Designing a minibinder against the exodeoxyribonuclease VII large subunit

The target is the large subunit of exodeoxyribonuclease VII from Duncaniella, possibly just one domain of it. The site is a face of β-strands bordered by loops and helices, mixing exposed aromatic rings, small polar side chains and arginines.

Target sequence: MSSSSAITLEEFTSRIAGAVNGAPGLAGIWVVAETSDVRRSGHCYLELVQKHPVTGDPVARLRGTIWRGTFAQIDMKFSEATGQRLESGMKVMVRVTASFHPAYGLSANITDIDPSYTIGDLMRRRLEILNRLRAEGIINLNREVEW

Starting binder, 94 residues: GLSALEELLARLDTLRKAGDAKGFRRLARSYLRANPQMAAAFKDRQGFDPYDMLDDDDDDDDDDDDDFFFKDMLSALTAFYYVAKRQFERAAAQ

In silico complex, binder last:
Amino acid sequence: MSSSSAITLEEFTSRIAGAVNGAPGLAGIWVVAETSDVRRSGHCYLELVQKHPVTGDPVARLRGTIWRGTFAQIDMKFSEATGQRLESGMKVMVRVTASFHPAYGLSANITDIDPSYTIGDLMRRRLEILNRLRAEGIINLNREVEW
Amino acid sequence: GLSALEELLARLDTLRKAGDAKGFRRLARSYLRANPQMAAAFKDRQGFDPYDMLDDDDDDDDDDDDDFFFKDMLSALTAFYYVAKRQFERAAAQ
């Protein structure tokens, strides 16, 4: 018997599939991310992205799918709470389960959304803009007073 | 068993490659209806009802899902197969 024991790519990717698909830490997990490339065709496809808060560089990406029946429920829940449909460029909290296929790779199935996270993010962004405008107004007023 | 699920996955991939979207859904739904314990186990593990993935509107004949929807459907079913296989292997080693 040869002392060299190479395995096929099929065997190796099957081992990966066993490790990923069986992992309890990768099923039903709540994740915060930004949406990208949202496409809706009964089902919903999107990319979940995390960017570095200072540089904007991508830190993580994961392809996601929301199946038709689940998407109907998620879309209703999200739009009722936020007043907006799920679109690209939104910060979201979603419940995901990872799936790996030896030929088709890694993806996430999205099974739920927490719209309160998105609402909180939108309110923080609004307050930040208002605070910047107030600071700019105070600075400009002080310059005029000094003259 | 596991061999029936393995055979299902192979047949589904053949139907996907042939572009037979209705055949794919019909076969997968038929298996799950014949095996309600497997459908329940899928829902428990994957967190969604497999029929949310597989059902379509029968009165919409021109709505073709992209091939990669079917790749992802097959991926979800394959993920469940690996969970089932692992559970079977643990029981056999008892």
């Amino acid at each position: 018997m040869s002392s060299s024991s190479a395995i096929t790519l099929e065997e190796f990717t099957s081992r990966i599939a066993g490790a990923v698909n069986g992992a309890p830490g990768l099923a039903g997990i709540w994740v915060v991310a930004e949406t990208s490339d949202v496409r809706r065709s009964g089902h919903c496809y999107l990319e979940l992205v995390q960017k570095h808060p200072v540089t904007g560089d991508p830190v993580a990406r994961l392809r996601g799918t929301i199946w038709r029946g689940t998407f109907a429920q998620i879309d209703m829940k999200f739009s009722e709470a936020t007043g907006q449909r799920l679109e690209s460029g939104m910060k979201v909290m979603v419940r995901v389960t990872a799936s790996f296929h030896p030929a088709y790779g890694l993806s996430a199935n999205i099974t739920d959304i927490d719209p309160s996270y998105t609402i909180g993010d939108l309110m923080r962004r609004r307050l930040e803009i208002l605070n910047r405008l107030r600071a700019e107004g105070i600075i400009n007023l002080n310059r005029e007073v000094e003259w | 068993g596991l061999s029936a699920l393995e055979e299902l996955l192979a047949r589904l991939d053949t139907l996907r490659k042939a572009g037979d979207a209705k055949g794919f859904r019909r076969l997968a739904r038929s298996y799950l209806r014949a095996n309600p314990q497997m459908a329940a186990a899928f829902k428990d593990r994957q967190g969604f009802d497999p029929y949310d993935m597989l059902d379509d509107d029968d009165d919409d004949d021109d709505d073709d899902d992209d091939d990669f929807f079917f790749k992802d459907m097959l991926s979800a079913l394959t993920a469940f197969y690996y969970v089932a296989k692992r559970q079977f292997e643990r029981a056999a080693a008892q």

Every structure and outcome here comes from computational prediction, with nothing measured in a laboratory.

1. Is the p.Asp13Tyr/p.Ala79Tyr mutant predicted to bind better than the starting design? No, it is predicted to be far worse, so the start remains the running best. Binder Asp13 originally hydrogen-bonds to target Tyr104, and binder Ala79 rests against target Asn21 and Ser99. The mutant cannot be placed reliably. Crowding by a bulky ring is plausible, but neither substitution can be singled out.

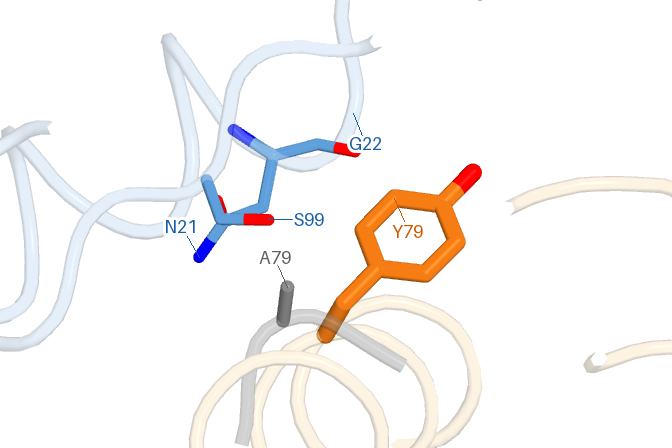
Binder p.Ala79Tyr overlaid on the earlier pose, with the old side chain gray, the new one orange, and target Asn21, Gly22 and Ser99 blue. Each close-up shows one of several predicted models, with close polar atoms joined by dashes; the text goes by what most predictions agree on, which may be fewer bonds.

2. Is p.Asp56Ser/p.Ser75Thr expected to bind less well than the running best? No, it is expected to bind better, and both substitutions carry forward. Binder loop position 56 only grazes target Arg68 either way. In binder helix 5, Ser75 makes marginal contact, whereas Thr75 settles against target Ser99, Phe100 and His101. Its extra methyl group probably improves the fit, though it is not tested alone.

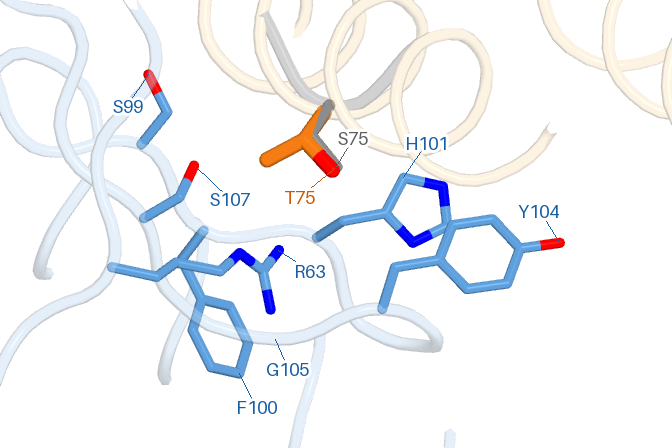
Binder p.Ser75Thr with target Ser99, Phe100 and His101.

3. Does p.Asp72Glu raise, lower or preserve predicted binding? It raises it, giving a new running best. In binder helix 5, Asp72 forms a salt bridge with target Arg63, hydrogen-bonds to Thr65 and touches Trp67. Glu72 keeps the bridge, lies against target Tyr45, Arg63, Thr65 and Trp67, and hydrogen-bonds to Ser107. The extra methylene seems to let the same charge reach further across the strands.

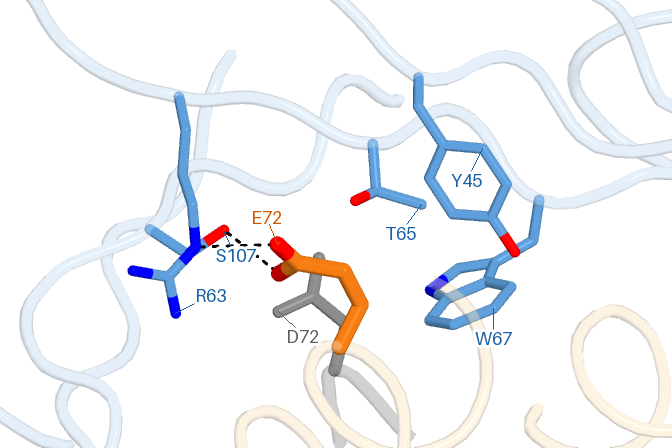
Binder p.Asp72Glu with target Tyr45, Arg63, Thr65, Trp67 and Ser107.

4. If p.Ser56Ala/p.Asp64Glu is introduced, does computed binding go down? No, it holds about steady, and the running best stays. Both positions lie in a binder loop: 56 still only brushes target Arg68, and 64 has no lasting contact before or after.

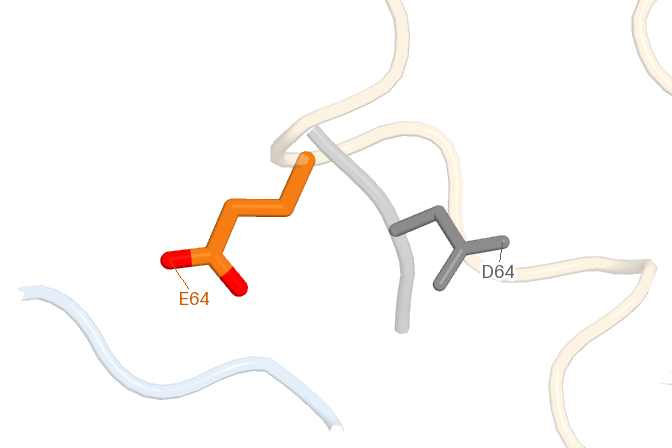
Binder p.Asp64Glu overlaid on the new pose, with no target residue close enough to draw.

5. True or false: p.Asp52Leu/p.Thr78Gln strengthens predicted binding? False; it becomes far weaker, and the pair is dropped. Asp52, in binder helix 4, sits against target Gly69 and hydrogen-bonds to Thr70, while binder Thr78 leans on target His101. No dependable pose emerges for the mutant. Leucine's side chain cannot make that hydrogen bond, but the longer glutamine could also be responsible.

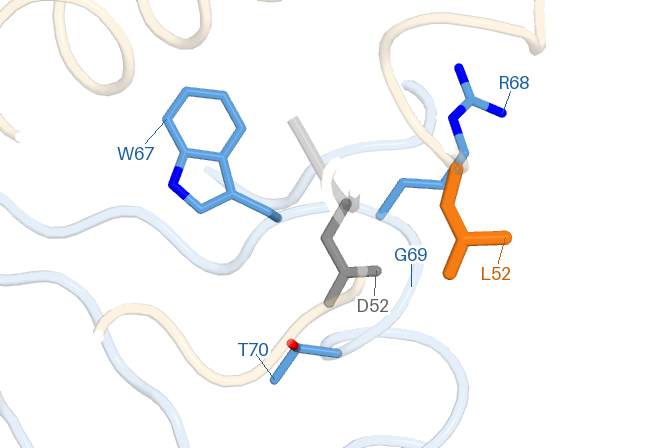
Binder p.Asp52Leu overlaid on the earlier pose, with target Gly69 and Thr70.

6. In the model, does p.Phe48Tyr/p.Glu72Asp tighten or loosen the complex? It loosens it greatly and is not kept. Binder loop residue Phe48 normally nestles against target Trp67, Asn109 and Thr111, and binder Glu72 pairs with target Arg63. The mutant's placement is uncertain. Restoring Asp72 undoes a gain, but that design docked before, so the added hydroxyl at 48 probably fits poorly too.

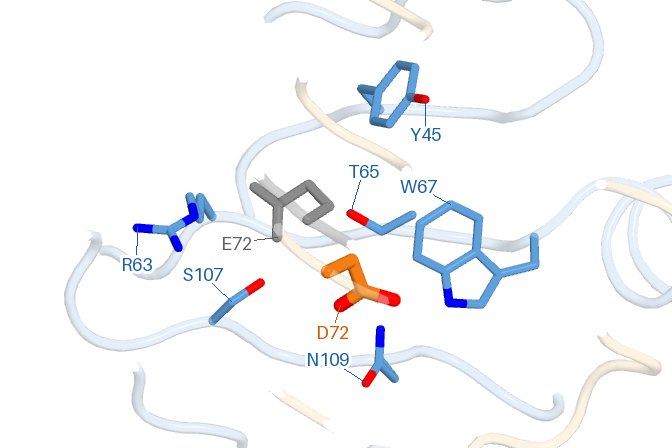
Binder p.Glu72Asp overlaid on the earlier pose, with target Arg63, Thr65 and Ser107.

7. Is p.Met53Gln/p.Thr75Ser predicted to be the better binder here? No, it is predicted to be far worse, and the running best stands. Binder Met53 presses on target Trp67, which the more polar Gln53 hardly reaches. Binder Thr75 contacts target Ser99 and His101 and hydrogen-bonds to Arg63, whereas Ser75 merely skims Ser99. Lost nonpolar contact at either position may contribute.

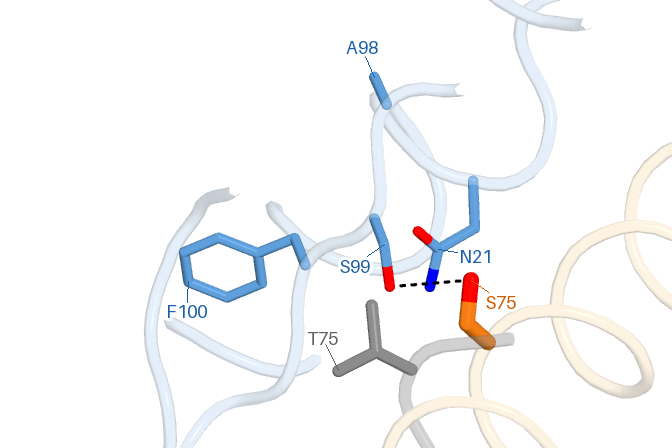
Binder p.Thr75Ser overlaid on the new pose, with target Ser99 and Phe100.

8. Is p.Phe48Val/p.Ala79Thr expected to bind less well than the running best? Yes, much less well, so it is discarded. Binder Val48 only grazes target Trp67 and Thr70, giving up the ring's broad contact. Binder Thr79 scarcely meets target Ser99, where alanine fitted against both Asn21 and Ser99. Valine may be too small and branched threonine awkward, but their effects are not separated.

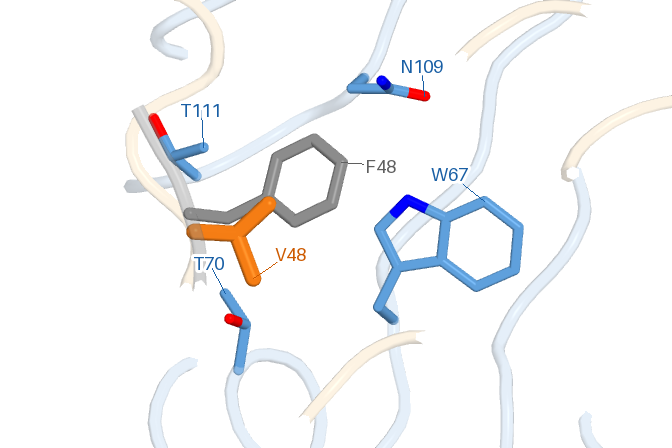
Binder p.Phe48Val with target Trp67, Thr70, Asn109 and Thr111.

9. Does p.Ala79Gly raise, lower or preserve modelled binding? It lowers it, and alanine stays. Without its methyl group, this residue of binder helix 5 makes only faint contact with target Asn21 and Ser99. The methyl likely fills a small space, and glycine may also make the helix less stable.

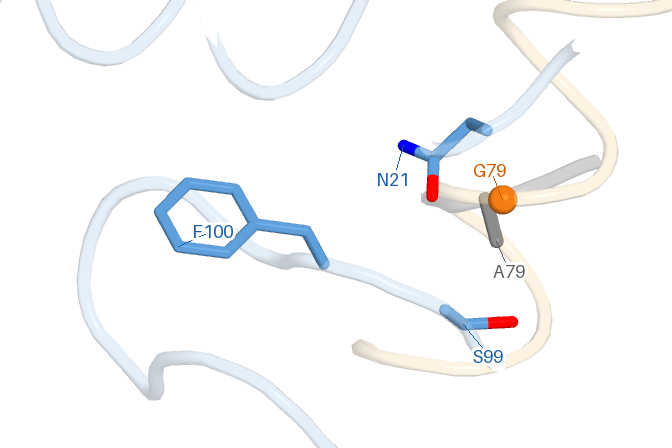
Binder p.Ala79Gly with target Asn21, Ser99 and Phe100.

10. If p.Ala79Leu is introduced, does predicted binding go down? Yes, it drops sharply, leaving the running best unchanged. Binder Leu79 still meets target Asn21 but loses Ser99, and contacts with target Arg39 and Arg68 disappear elsewhere. Together with the glycine result, this suggests room for a methyl and little more.

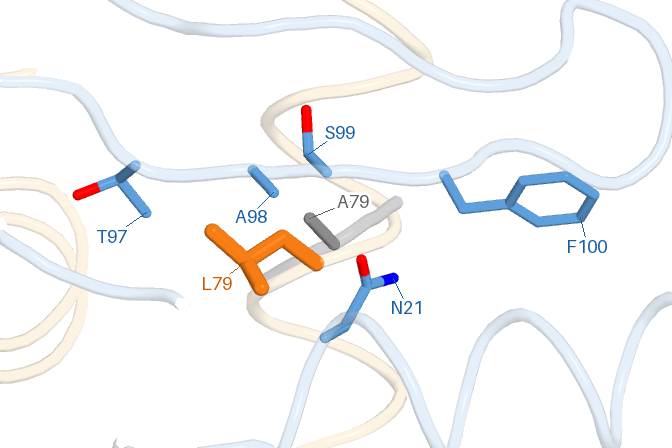
Binder p.Ala79Leu with target Asn21, Thr97 and Ser99.

11. True or false: p.Ser3Glu strengthens computed binding? False; it is essentially unchanged, and the substitution is not kept. Neither side chain at this spot in binder helix 1 makes steady contact with the target, which probably explains the indifference.

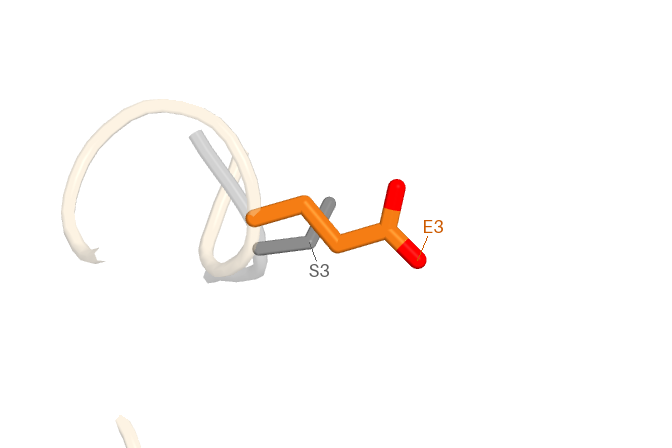
Binder p.Ser3Glu, with no target residue close enough to draw.

12. In the model, does p.Asp52Asn/p.Ala79Gln tighten or loosen the complex? It loosens it greatly and is set aside. Binder Asn52 retains the contacts with target Gly69 and Thr70 and adds a backbone hydrogen bond to Arg68. Binder Gln79 still touches target Asn21 and Ser99. These contacts do not explain the loss. Elsewhere, binder Arg86 loses its hydrogen bond to target Gly18, and binder Arg25 nears the like-charged target Arg68, so the binder may have shifted unfavorably.

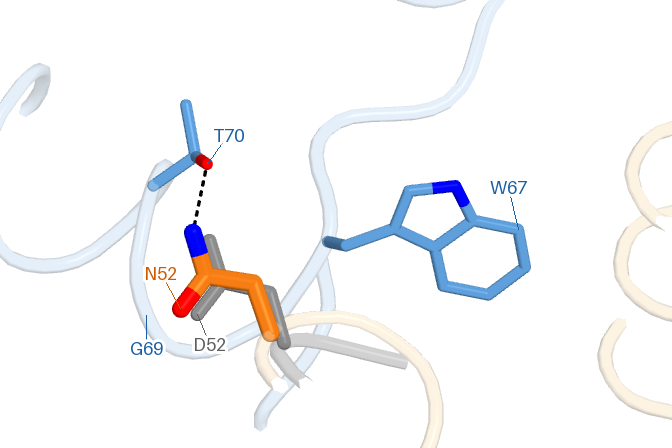
Binder p.Asp52Asn with target Trp67, Gly69 and Thr70.

13. Is p.Lys71Tyr/p.Tyr82Gln predicted to be the better binder? No, it is predicted to be far worse, and neither substitution is kept. Binder position 71 stays against target Tyr104 but leaves Arg63. Binder Tyr82 covers target Ser14, Ala17 and Gly18 and hydrogen-bonds to Ser14, while Gln82 offers just a hydrogen bond to target Asn21. A broad ring probably suits those small helical residues, though either substitution could cause the decline.

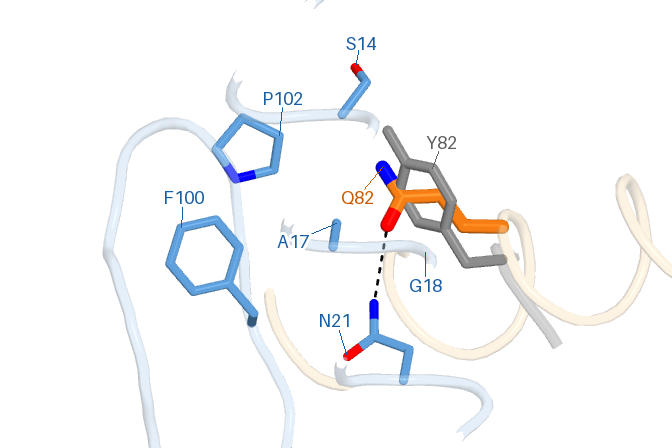
Binder p.Tyr82Gln with target Ser14, Ala17, Gly18 and Asn21.

14. Is p.Asp13Glu/p.Phe69Ser expected to bind less well than the running best? No, it is expected to bind better, and both substitutions carry forward. Binder Asp13 by now only brushes target Tyr104, and the longer Glu13 restores the hydrogen bond. Binder Ser69 trades phenylalanine's contact with target Trp67 for a hydrogen bond to target Tyr45. Binder Asp65 also gains a hydrogen bond to target His43 and a salt bridge with Arg68. These polar links may outweigh the lost packing, but neither substitution earns the credit alone.

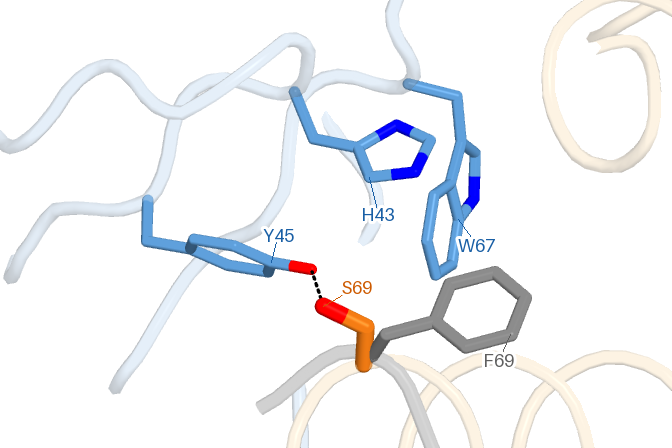
Binder p.Phe69Ser with target His43, Tyr45 and Trp67.

15. Does p.Asp60Leu raise, lower or preserve predicted binding? It roughly preserves it, and the running best stays. This binder loop position has no persistent target contact as either aspartate or leucine, so its chemistry appears to matter little.

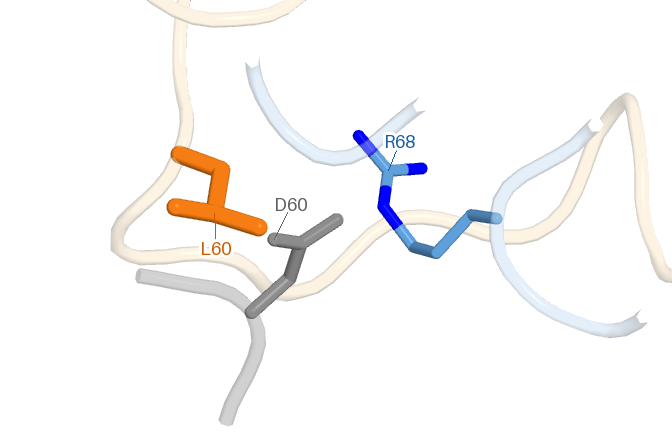
Binder p.Asp60Leu overlaid on the new pose, with target Arg68.

The overall best is mutant 14, carrying p.Asp13Glu/p.Asp56Ser/p.Phe69Ser/p.Asp72Glu/p.Ser75Thr. It is predicted to bind far better than the start, with a confidently modelled interface.

Final sequence: GLSALEELLARLETLRKAGDAKGFRRLARSYLRANPQMAAAFKDRQGFDPYDMLDSDDDDDDDDDDDFSFKEMLTALTAFYYVAKRQFERAAAQ

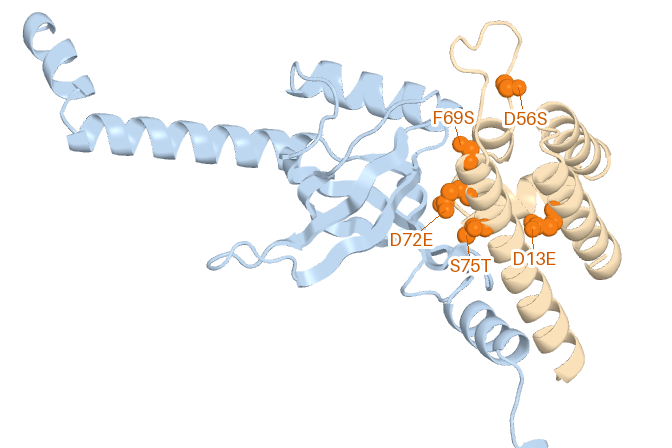
The final complex, with the target pale blue, the binder pale orange, and side chains that differ from the start as orange spheres.

The predictions favor an interface built around binder helix 5. It offers a long acidic Glu72 to target Arg63 and Ser107, a compact Thr75 to target Ser99 through His101, a small Ala79 to target Asn21 and Ser99, and an aromatic Tyr82 to the target helix around Ala17. Beside it, the binder's nonpolar Phe48 and Met53 cover target Trp67, while binder Glu13, Asp52 and Ser69 hydrogen-bond to target Tyr104, Thr70 and Tyr45, respectively. The preferences at 72 and 79 rest on single substitutions, and the others are inferred from pairs.

The predictions disfavor shrinking or enlarging binder Ala79 and shortening Glu72. More tentatively, they disfavor altering binder Phe48 or Asp52, or giving up the packing of Met53, Thr75 and Tyr82. The substitutions tried at binder positions 3, 60 and 64, which lack steady target contact, make little predicted difference.